The starting design was a 74-residue helical minibinder directed against a VOC domain-containing protein from Actinomycetes. It lay with its second and third helices against a helix near the target's C-terminus, while the loop between them reached toward the neighbouring strands.

Target sequence: MTTSAMPPDVSGFGRVTQIAWVTDDLDATEAMLSAVFGVKKWTRIPDVHFGPETCTYRGAPADFTATIALSYLDDMQLELILPVSGTSIYTEFLERNSAGLHHVCVEPPDLDVALDHATSQGMEVVQDGVMPGGMRFAYLSAPAAALPYMELVFVPPEIRAFYDYIKNEQA

Starting binder sequence: MKEEKVRQLRRLIRRFKRLVRSGKGGDEDDKEELEFLKRKIMKAFADFIFSDDGDDEELRDLFEEFFRELRRYR

The two are predicted to dock like this:
């Protein structure tokens, strides 16, 4: 964000920075979104393991793998998640639905403050963790409010630079 | 295995830095080679960033060096 004209975010969440899908056919989903949105390139991060030492799924140690594909529509990150193995909120989604829109993501200035606020409002953390390099993520659910999952993340500088590269490849 | 990855990555980053610093950014052959090097290094980073090697300090330092040069290149 380069402009100071935007009002401060008083919720502690920040702006929506990502829209994400869960899919069982990554090639088909990439092709459709490319055709519809005009995005030019997708970057795949294959076989990402969310392991029991640093990640949690519904209160228990996590052990699942997914392939992630990223692209950008202007400043909005588009994320596709293909579950590969293990149980996760992504496999739950595919068991209940066709492939589809799964969550929005925000990057709050203080992740712990944003999590405290969200849970105080009745949201529940259903999947969270720390990835290599110090990226933190947490998925929040509020089923009684009929909201999609919301993901809160902390993005370290090296991953930010990678995201900037992916965004710049759309030009 | 790790030592081979580090050596290969260091060679690619050194070549990238030389091309960026030579001031030949307008030459179509240099532009094509820079794009090839960027893609190859970014593919390596995508394989690295959430892998078992993702907390390796030497690899992180090399990628940090690359991203510093990439920002200067624009």
């Amino acid at each position: 964000m380069t402009t100071s004209a935007m009002p401060p975010d008083v919720s502690g969440f920040g702006r929506v920075t990502q829209i994400a899908w869960v899919t069982d056919d990554l090639d088909a989903t990439e092709a459709m979104l490319s055709a519809v949105f005009g995005v030019k390139k997708w970057t795949r991060i294959p076989d990402v393991h969310f392991g029991p030492e640093t990640c949690t799924y519904r209160g228990a140690p996590a052990d699942f793998t997914a392939t992630i594909a990223l692209s950008y529509l202007d400043d909005m990150q588009l994320e596709l998640i293909l579950p590969v193995s293990g149980t996760s909120i992504y496999t739950e989604f595919l068991e209940r639905n066709s492939a589809g829109l799964h969550h929005v993501c925000v990057e709050p200035p203080d992740l712990d403050v944003a999590l405290d606020h969200a849970t105080s409002q009745g949201m529940e953390v259903v999947q969270d963790g720390v990835m290599p390099g110090g990226m933190r993520f947490a998925y929040l659910s509020a089923p009684a409010a009929a909201l999609p999952y919301m993901e809160l993340v902390f993005v370290p500088p090296e991953i930010r630079a990678f995201y900037d590269y992916i965004k710049n490849e759309q030009a | 295995m790790k030592e081979e990855k580090v050596r290969q990555l260091r060679r690619l980053i050194r070549r990238f830095k030389r091309l960026v610093r030579s001031g030949k950014g307008g030459d179509e052959d240099d532009k094509e080679e820079l794009e090839f090097l960027k893609r190859k290094i970014m593919k390596a980073f995508a394989d690295f960033i959430f892998s078992d090697d993702g907390d390796d300090e030497e690899l992180r330092d090399l990628f940090e060096e690359f991203f510093r040069e990439l920002r200067r290149y624009r």

The binder's Met42, Phe45, Ala46 and Ile49, in helix 2, and Phe67, in helix 3, gathered around the target's Phe162. In the binder's loop, Phe50 rested against a hydrophobic patch formed by the target's Ile45, Val48, Met131, Met135 and Ile159, and Asp55 hydrogen-bonded to the backbone of the target's Gly133. The binder's Glu35 and Glu64 lay near like charges, the target's Glu169 and Glu158 respectively.

All structures and binding effects described here were computed from models of the interface, and none was measured. Each design was compared with the reference, the best design up to that point.

The first design combined Ser51→Ile in the loop with Asp61→Asn in helix 3, and the result was a predicted loss. Ser51 had only grazed the target's Pro132, and Asp61 had no regular partner on the target. The variant could not be placed with confidence. A bulky, branched residue may have disturbed the loop, but the effects of the two replacements could not be separated.

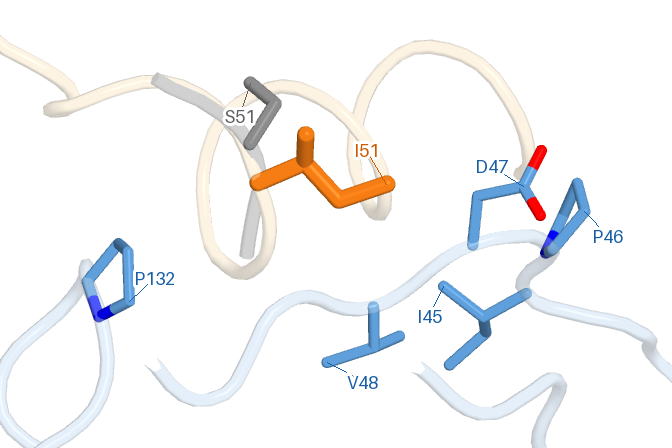
Ser51→Ile near the target's Ile45, Val48 and Pro132, with the old side chain in gray, the new one in orange and target residues in blue. Here and below, any dashes link polar atoms that lie close in one sampled model; a bond that most other predictions lack is treated as absent in the text.

With Glu35→Lys in helix 2 and Leu70→Tyr in helix 3, predicted affinity was higher. Lys35 found no lasting partner, but it removed the acidic group near the target's Glu169. Tyr70 lightly touched the target's Ala161 and Tyr165, whereas leucine had brushed only Tyr165. Nearby, the binder's Phe45 gained the target's Ile159, Ile49 exchanged Phe162 for Gly133, and Phe50 exchanged the two methionines for Phe162. Relief of charge repulsion is a plausible contributor, although neither replacement was tested alone. Both were carried into the new reference.

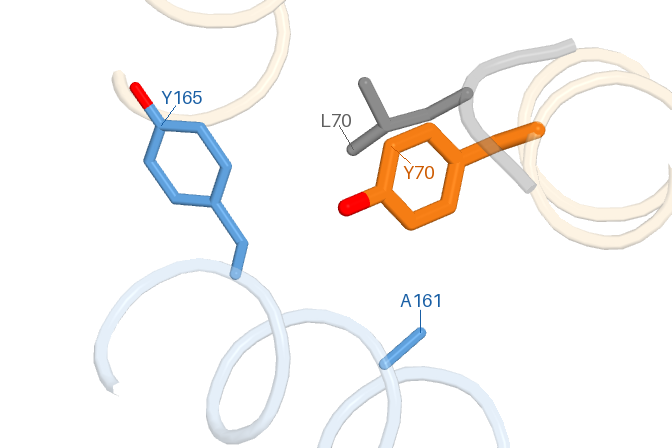
Leu70→Tyr beside the target's Ala161 and Tyr165.

Arg39→Tyr in helix 2, together with Phe50→Tyr in the loop, was predicted to be strongly deleterious. Arg39 had been at the fringe of the target's Tyr165, while Phe50 had nestled against its Ile45, Ile159 and Phe162. No reliable pose emerged. A hydroxyl group is costly to bury among nonpolar side chains, which could explain the result, but the loss of Arg39 may also have mattered.

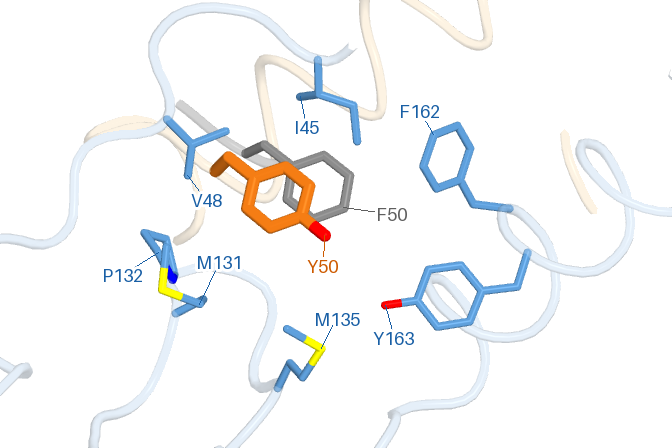
Phe50→Tyr among the target's Ile45, Val48, Met131, Met135 and Phe162.

Pairing Arg39→Val with Tyr70→Glu gave a large predicted loss. Both original residues had made only glancing contact near the target's Tyr165, and the variant's placement was uncertain. Valine is a poor helix former, and glutamate brought a negative charge toward an already acidic target helix, so either could have been responsible. This design and the preceding one both lacked Arg39, but neither isolated its role.

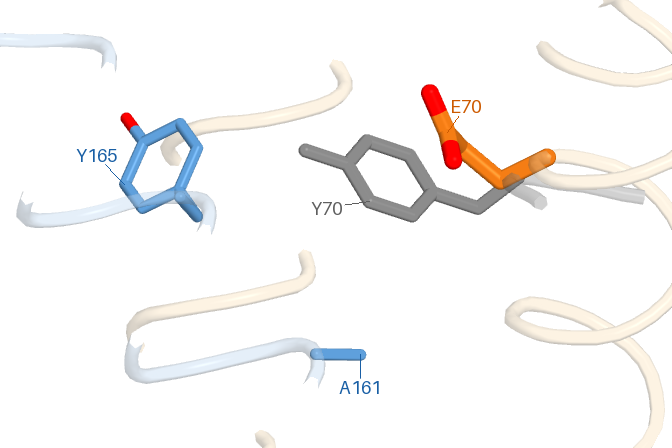
Tyr70→Glu, laid onto the reference pose, with the target's Ala161 and Tyr165.

Ile49→Tyr, at the end of helix 2, was predicted to be neutral. Isoleucine had lain against the target's Gly133 and Ile159. Tyrosine kept these contacts, reached Met135 and formed hydrogen bonds to the backbone of Gly133 and Met135. The binder's Tyr70 settled closer to the target's Ala161, but Phe50 lost the target's Phe162. The new hydrogen bonds may only have repaid the cost of stripping water from the polar groups involved. The reference kept isoleucine.

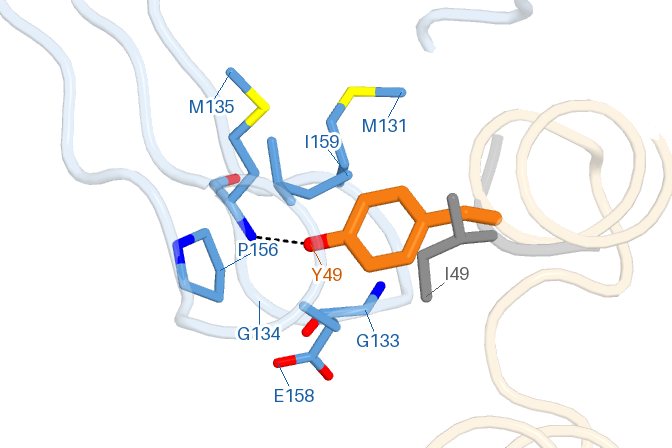
Ile49→Tyr beside the target's Gly133, Met135 and Ile159.

Lys40→Glu, in helix 2, was expected to hurt binding. Neither side chain made a persistent contact with the target, so the interface offered no direct explanation. The charge reversal might have acted at long range on this acidic target, or through the binder's own helix.

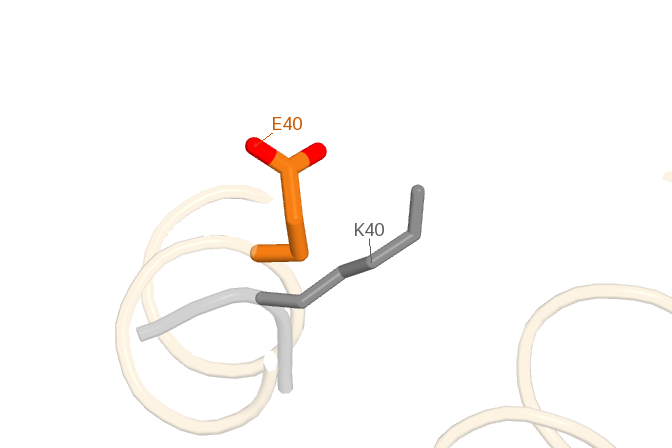
Lys40→Glu, with no target residue close enough to be drawn.

Predicted affinity was lower with Asp47→Tyr, further along the same helix. The binder's aspartate had not engaged the target, and the larger aromatic ring did not engage it either. The contacts left this loss unexplained, and the reference was unchanged.

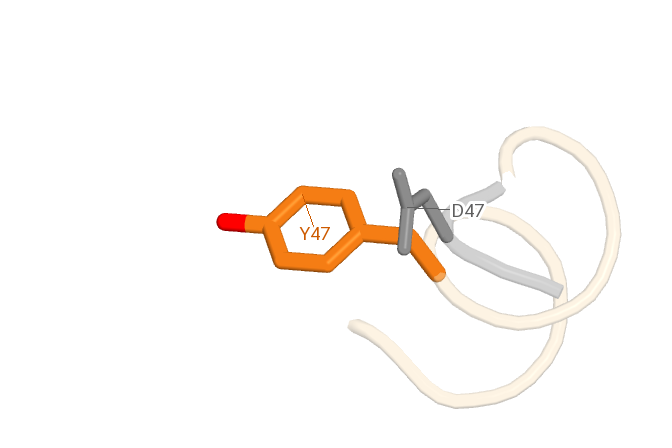
Asp47→Tyr, with no target residue near enough to appear.

The combination of Ile49→Asp and Glu64→Val brought a large predicted loss and left the binding mode unresolved. Removing Glu64 from helix 3 eliminated a like charge near the target's Glu158, but aspartate put a carboxylate where isoleucine had met the target's Gly133 and Ile159. Since the largely nonpolar tyrosine had been tolerated there, burial of a charge is a reasonable suspect, although valine could also have weakened helix 3.

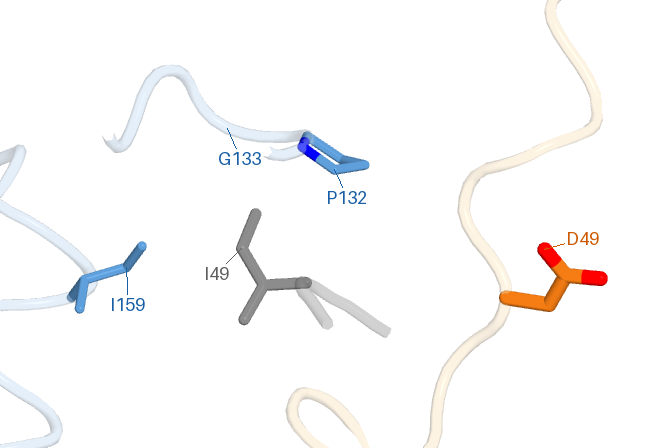
Ile49→Asp, superimposed on the reference pose, near the target's Pro132, Gly133 and Ile159.

Arg74→Gln, at the binder's C-terminus, was predicted to be beneficial. Arginine had formed a salt bridge with the target's Asp164, whereas glutamine merely brushed Asn168. Far along the interface, the binder's Asp52 came into contact with the target's His49. An exposed salt bridge at a mobile chain end often contributes little, and giving this one up may have let the binder settle differently. This design became the reference.

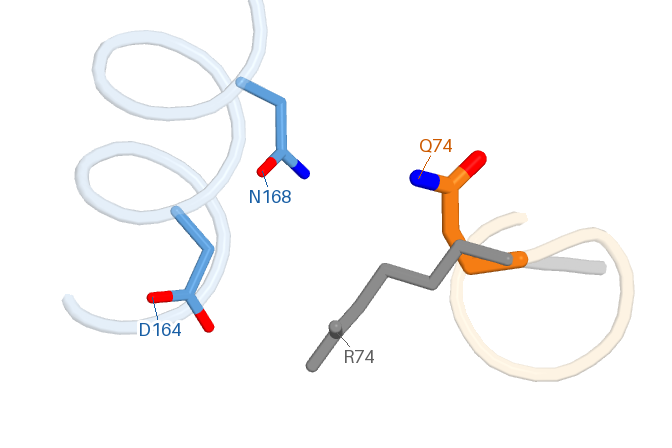
Arg74→Gln near the target's Asp164 and Asn168.

Phe67→His, in helix 3, was expected to hurt binding severely. Phenylalanine had leaned against the target's Glu158 and Ala161, and histidine retained only Ala161. The pose shifted, and the binder's Phe45 lost its hold on the target's Glu158, Ile159 and Phe162. New contacts, including a salt bridge from the binder's Lys38 to the target's Glu169, did not compensate. The smaller, more polar ring apparently could not support the hydrophobic cluster.

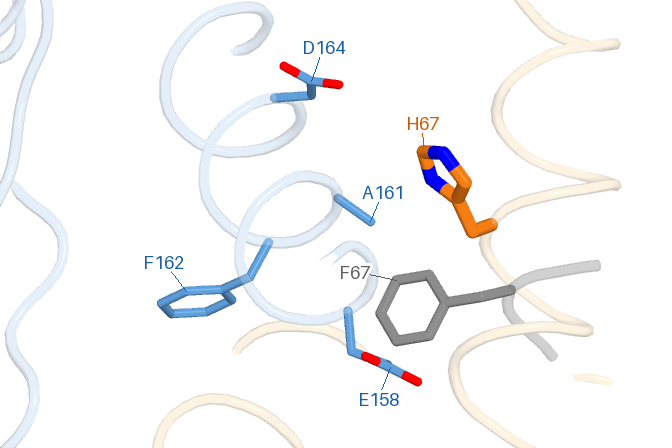
Phe67→His facing the target's Glu158, Ala161 and Phe162.

A predicted gain followed Lys38→Thr in helix 2. Lysine had only skimmed the target's Tyr165, while threonine sat firmly against it. A short, branched side chain can present a methyl group to an aromatic ring with little loss of flexibility, which may account for the benefit. Thr38 joined the reference.

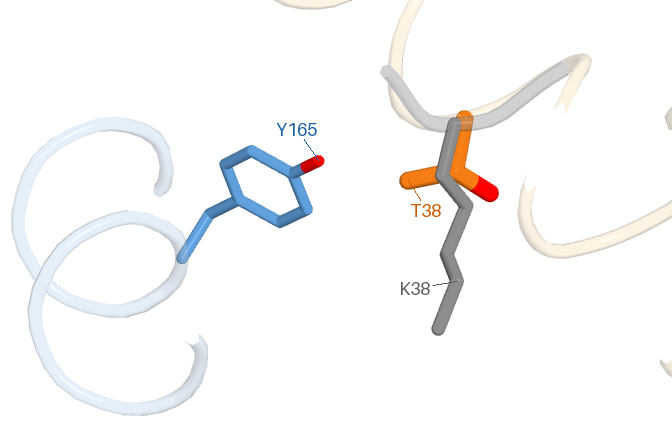
Lys38→Thr beside the target's Tyr165.

Asp52→Ser, in the loop, lowered predicted affinity. Aspartate had rested against the target's His49 and hydrogen-bonded to it, but serine made no steady contact. Although serine can also form hydrogen bonds, it probably lacked the reach and charge that made the carboxylate a good partner for the imidazole ring. Aspartate was retained.

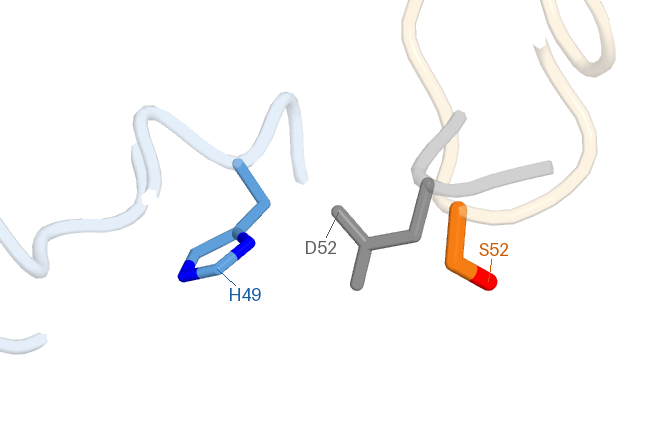
Asp52→Ser near the target's His49.

Phe48→Val, in helix 2, was expected to help. Neither residue had a regular contact with the target, but the nearby Phe50 changed partners. It left the target's Ile45 and Phe162, regained Met131 and Met135, and formed a backbone-to-backbone hydrogen bond with His49. The binder's Phe45 also lost the target's Glu158. The effect therefore seemed indirect, with the smaller side chain perhaps allowing the loop to lie better along the target's strand. The replacement was carried forward.

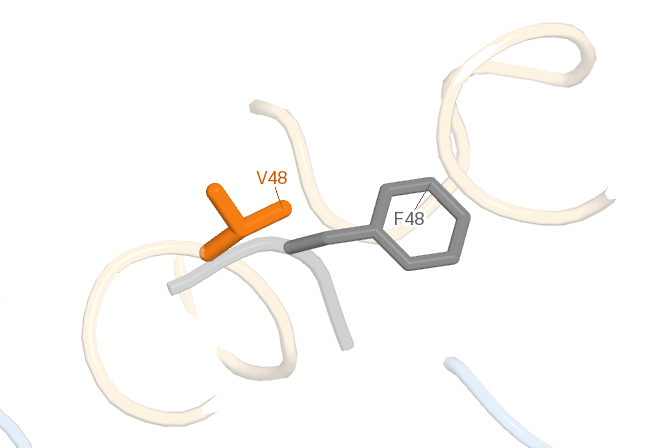
Phe48→Val, with no target residue within drawing distance.

Asp52→His was predicted to be strongly deleterious. It removed the carboxylate that had hydrogen-bonded to the target's His49, and no dependable pose was obtained. Taken with the serine variant, this suggested that polarity alone was insufficient here, and that the size and charge of aspartate suited the site.

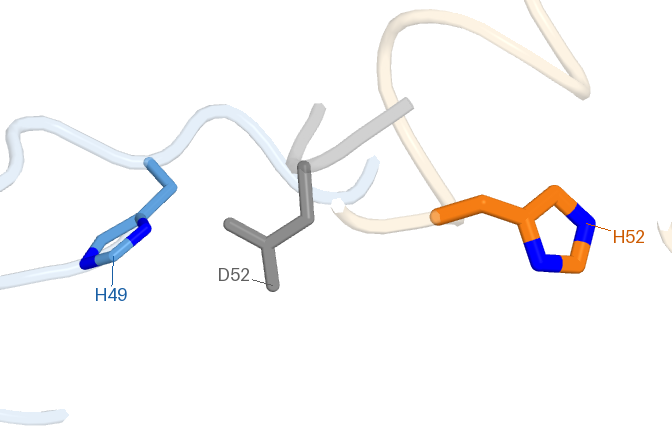
Asp52→His, overlaid on the reference pose, next to the target's His49.

With Phe67→Ile, predicted affinity was much lower. Phenylalanine in this reference spanned the target's Glu158, Ala161 and Phe162, but isoleucine reached only Ala161. As with histidine, the binder's Phe45 came away from the target's Ile159 and Phe162, and here Phe50 also lost its backbone bond to His49. New hydrogen bonds from the binder's Asp55 and Arg60 to the target's Gly133 did not make up the difference. Since neither a polar ring nor an aliphatic side chain served, the position appeared to need a broad, nonpolar aromatic face.

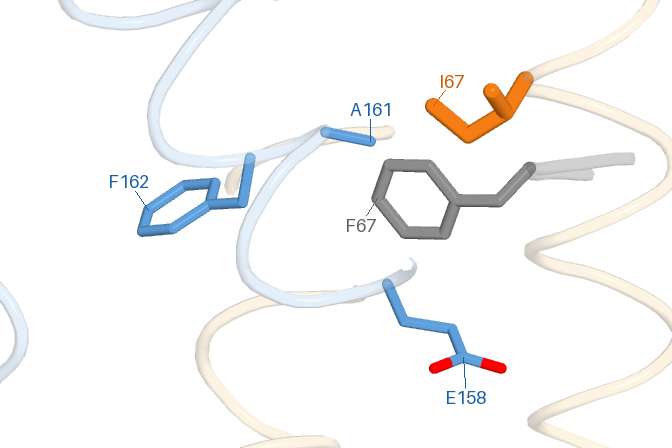
Phe67→Ile opposite the target's Glu158, Ala161 and Phe162.

Ile49→Leu produced a large predicted loss. Leucine kept the contact with the target's Ile159 and added Phe162, and the binder's Asp55 bonded to the backbone of Gly133. However, both Phe50 and Asp52 lost their hydrogen bonds to the target's His49, and the binder's Arg71 left Ala161. Bulk alone was an unlikely cause, because tyrosine had been tolerated in an earlier reference. Leucine's particular shape may have drawn this position toward Phe162 and displaced the loop.

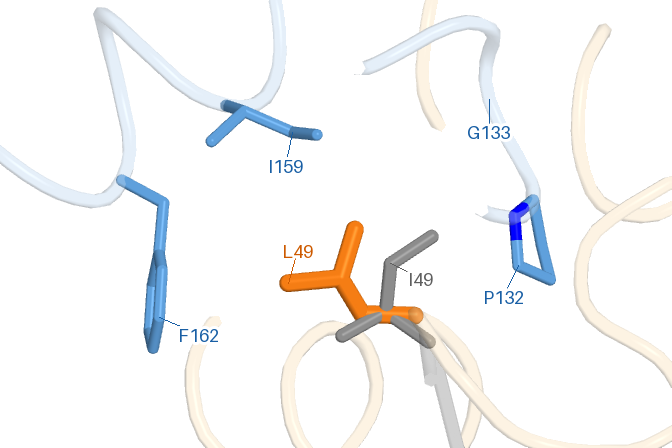
Ile49→Leu among the target's Pro132, Gly133, Ile159 and Phe162.

The best design overall carried Glu35→Lys, Lys38→Thr, Phe48→Val, Leu70→Tyr and Arg74→Gln. Its interface was modelled with confidence, and its predicted affinity was far higher than that of the starting design.

Final binder sequence: MKEEKVRQLRRLIRRFKRLVRSGKGGDEDDKEELKFLTRKIMKAFADVIFSDDGDDEELRDLFEEFFREYRRYQ

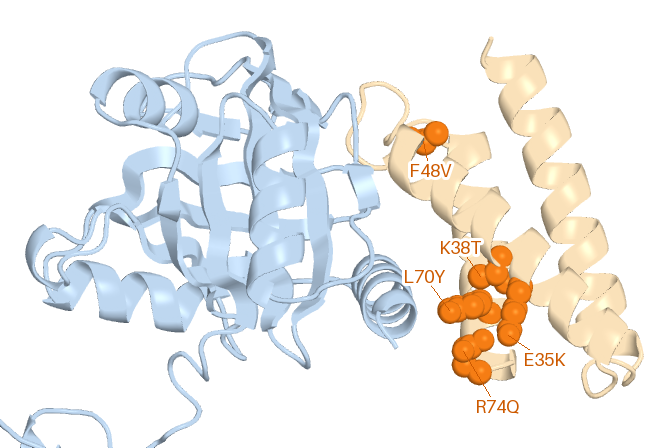
The final complex, with the target in pale blue, the binder in pale orange and the side chains that differ from the start as orange spheres.

For this target, the predictions favored a hydrophobic cluster around its Ile159, Ala161, Phe162 and Tyr165, supplied by the binder's Met42, Phe45, Ala46, Ile49 and Phe67, with a compact Thr38 at the rim. Position 67 did best with phenylalanine, and position 49 with isoleucine or tyrosine. In the loop, the favored arrangement set Phe50 against the target's Val48, Met131, Met135 and Ile159, with its backbone and the Asp52 side chain both bonded to the target's His49. Valine was preferred to phenylalanine at binder position 48, and glutamine to arginine at 74.

The predictions argued against histidine or isoleucine at binder position 67, leucine at 49, serine or histidine at 52, glutamate at 40 and tyrosine at 47. Less certainly, because the evidence came from paired replacements, they disfavored acidic residues at 35, 49 and 70, tyrosine at 50 and removal of Arg39. In these models, added contacts did not make up for disturbing the hydrophobic cluster or the loop's hold on the target's His49.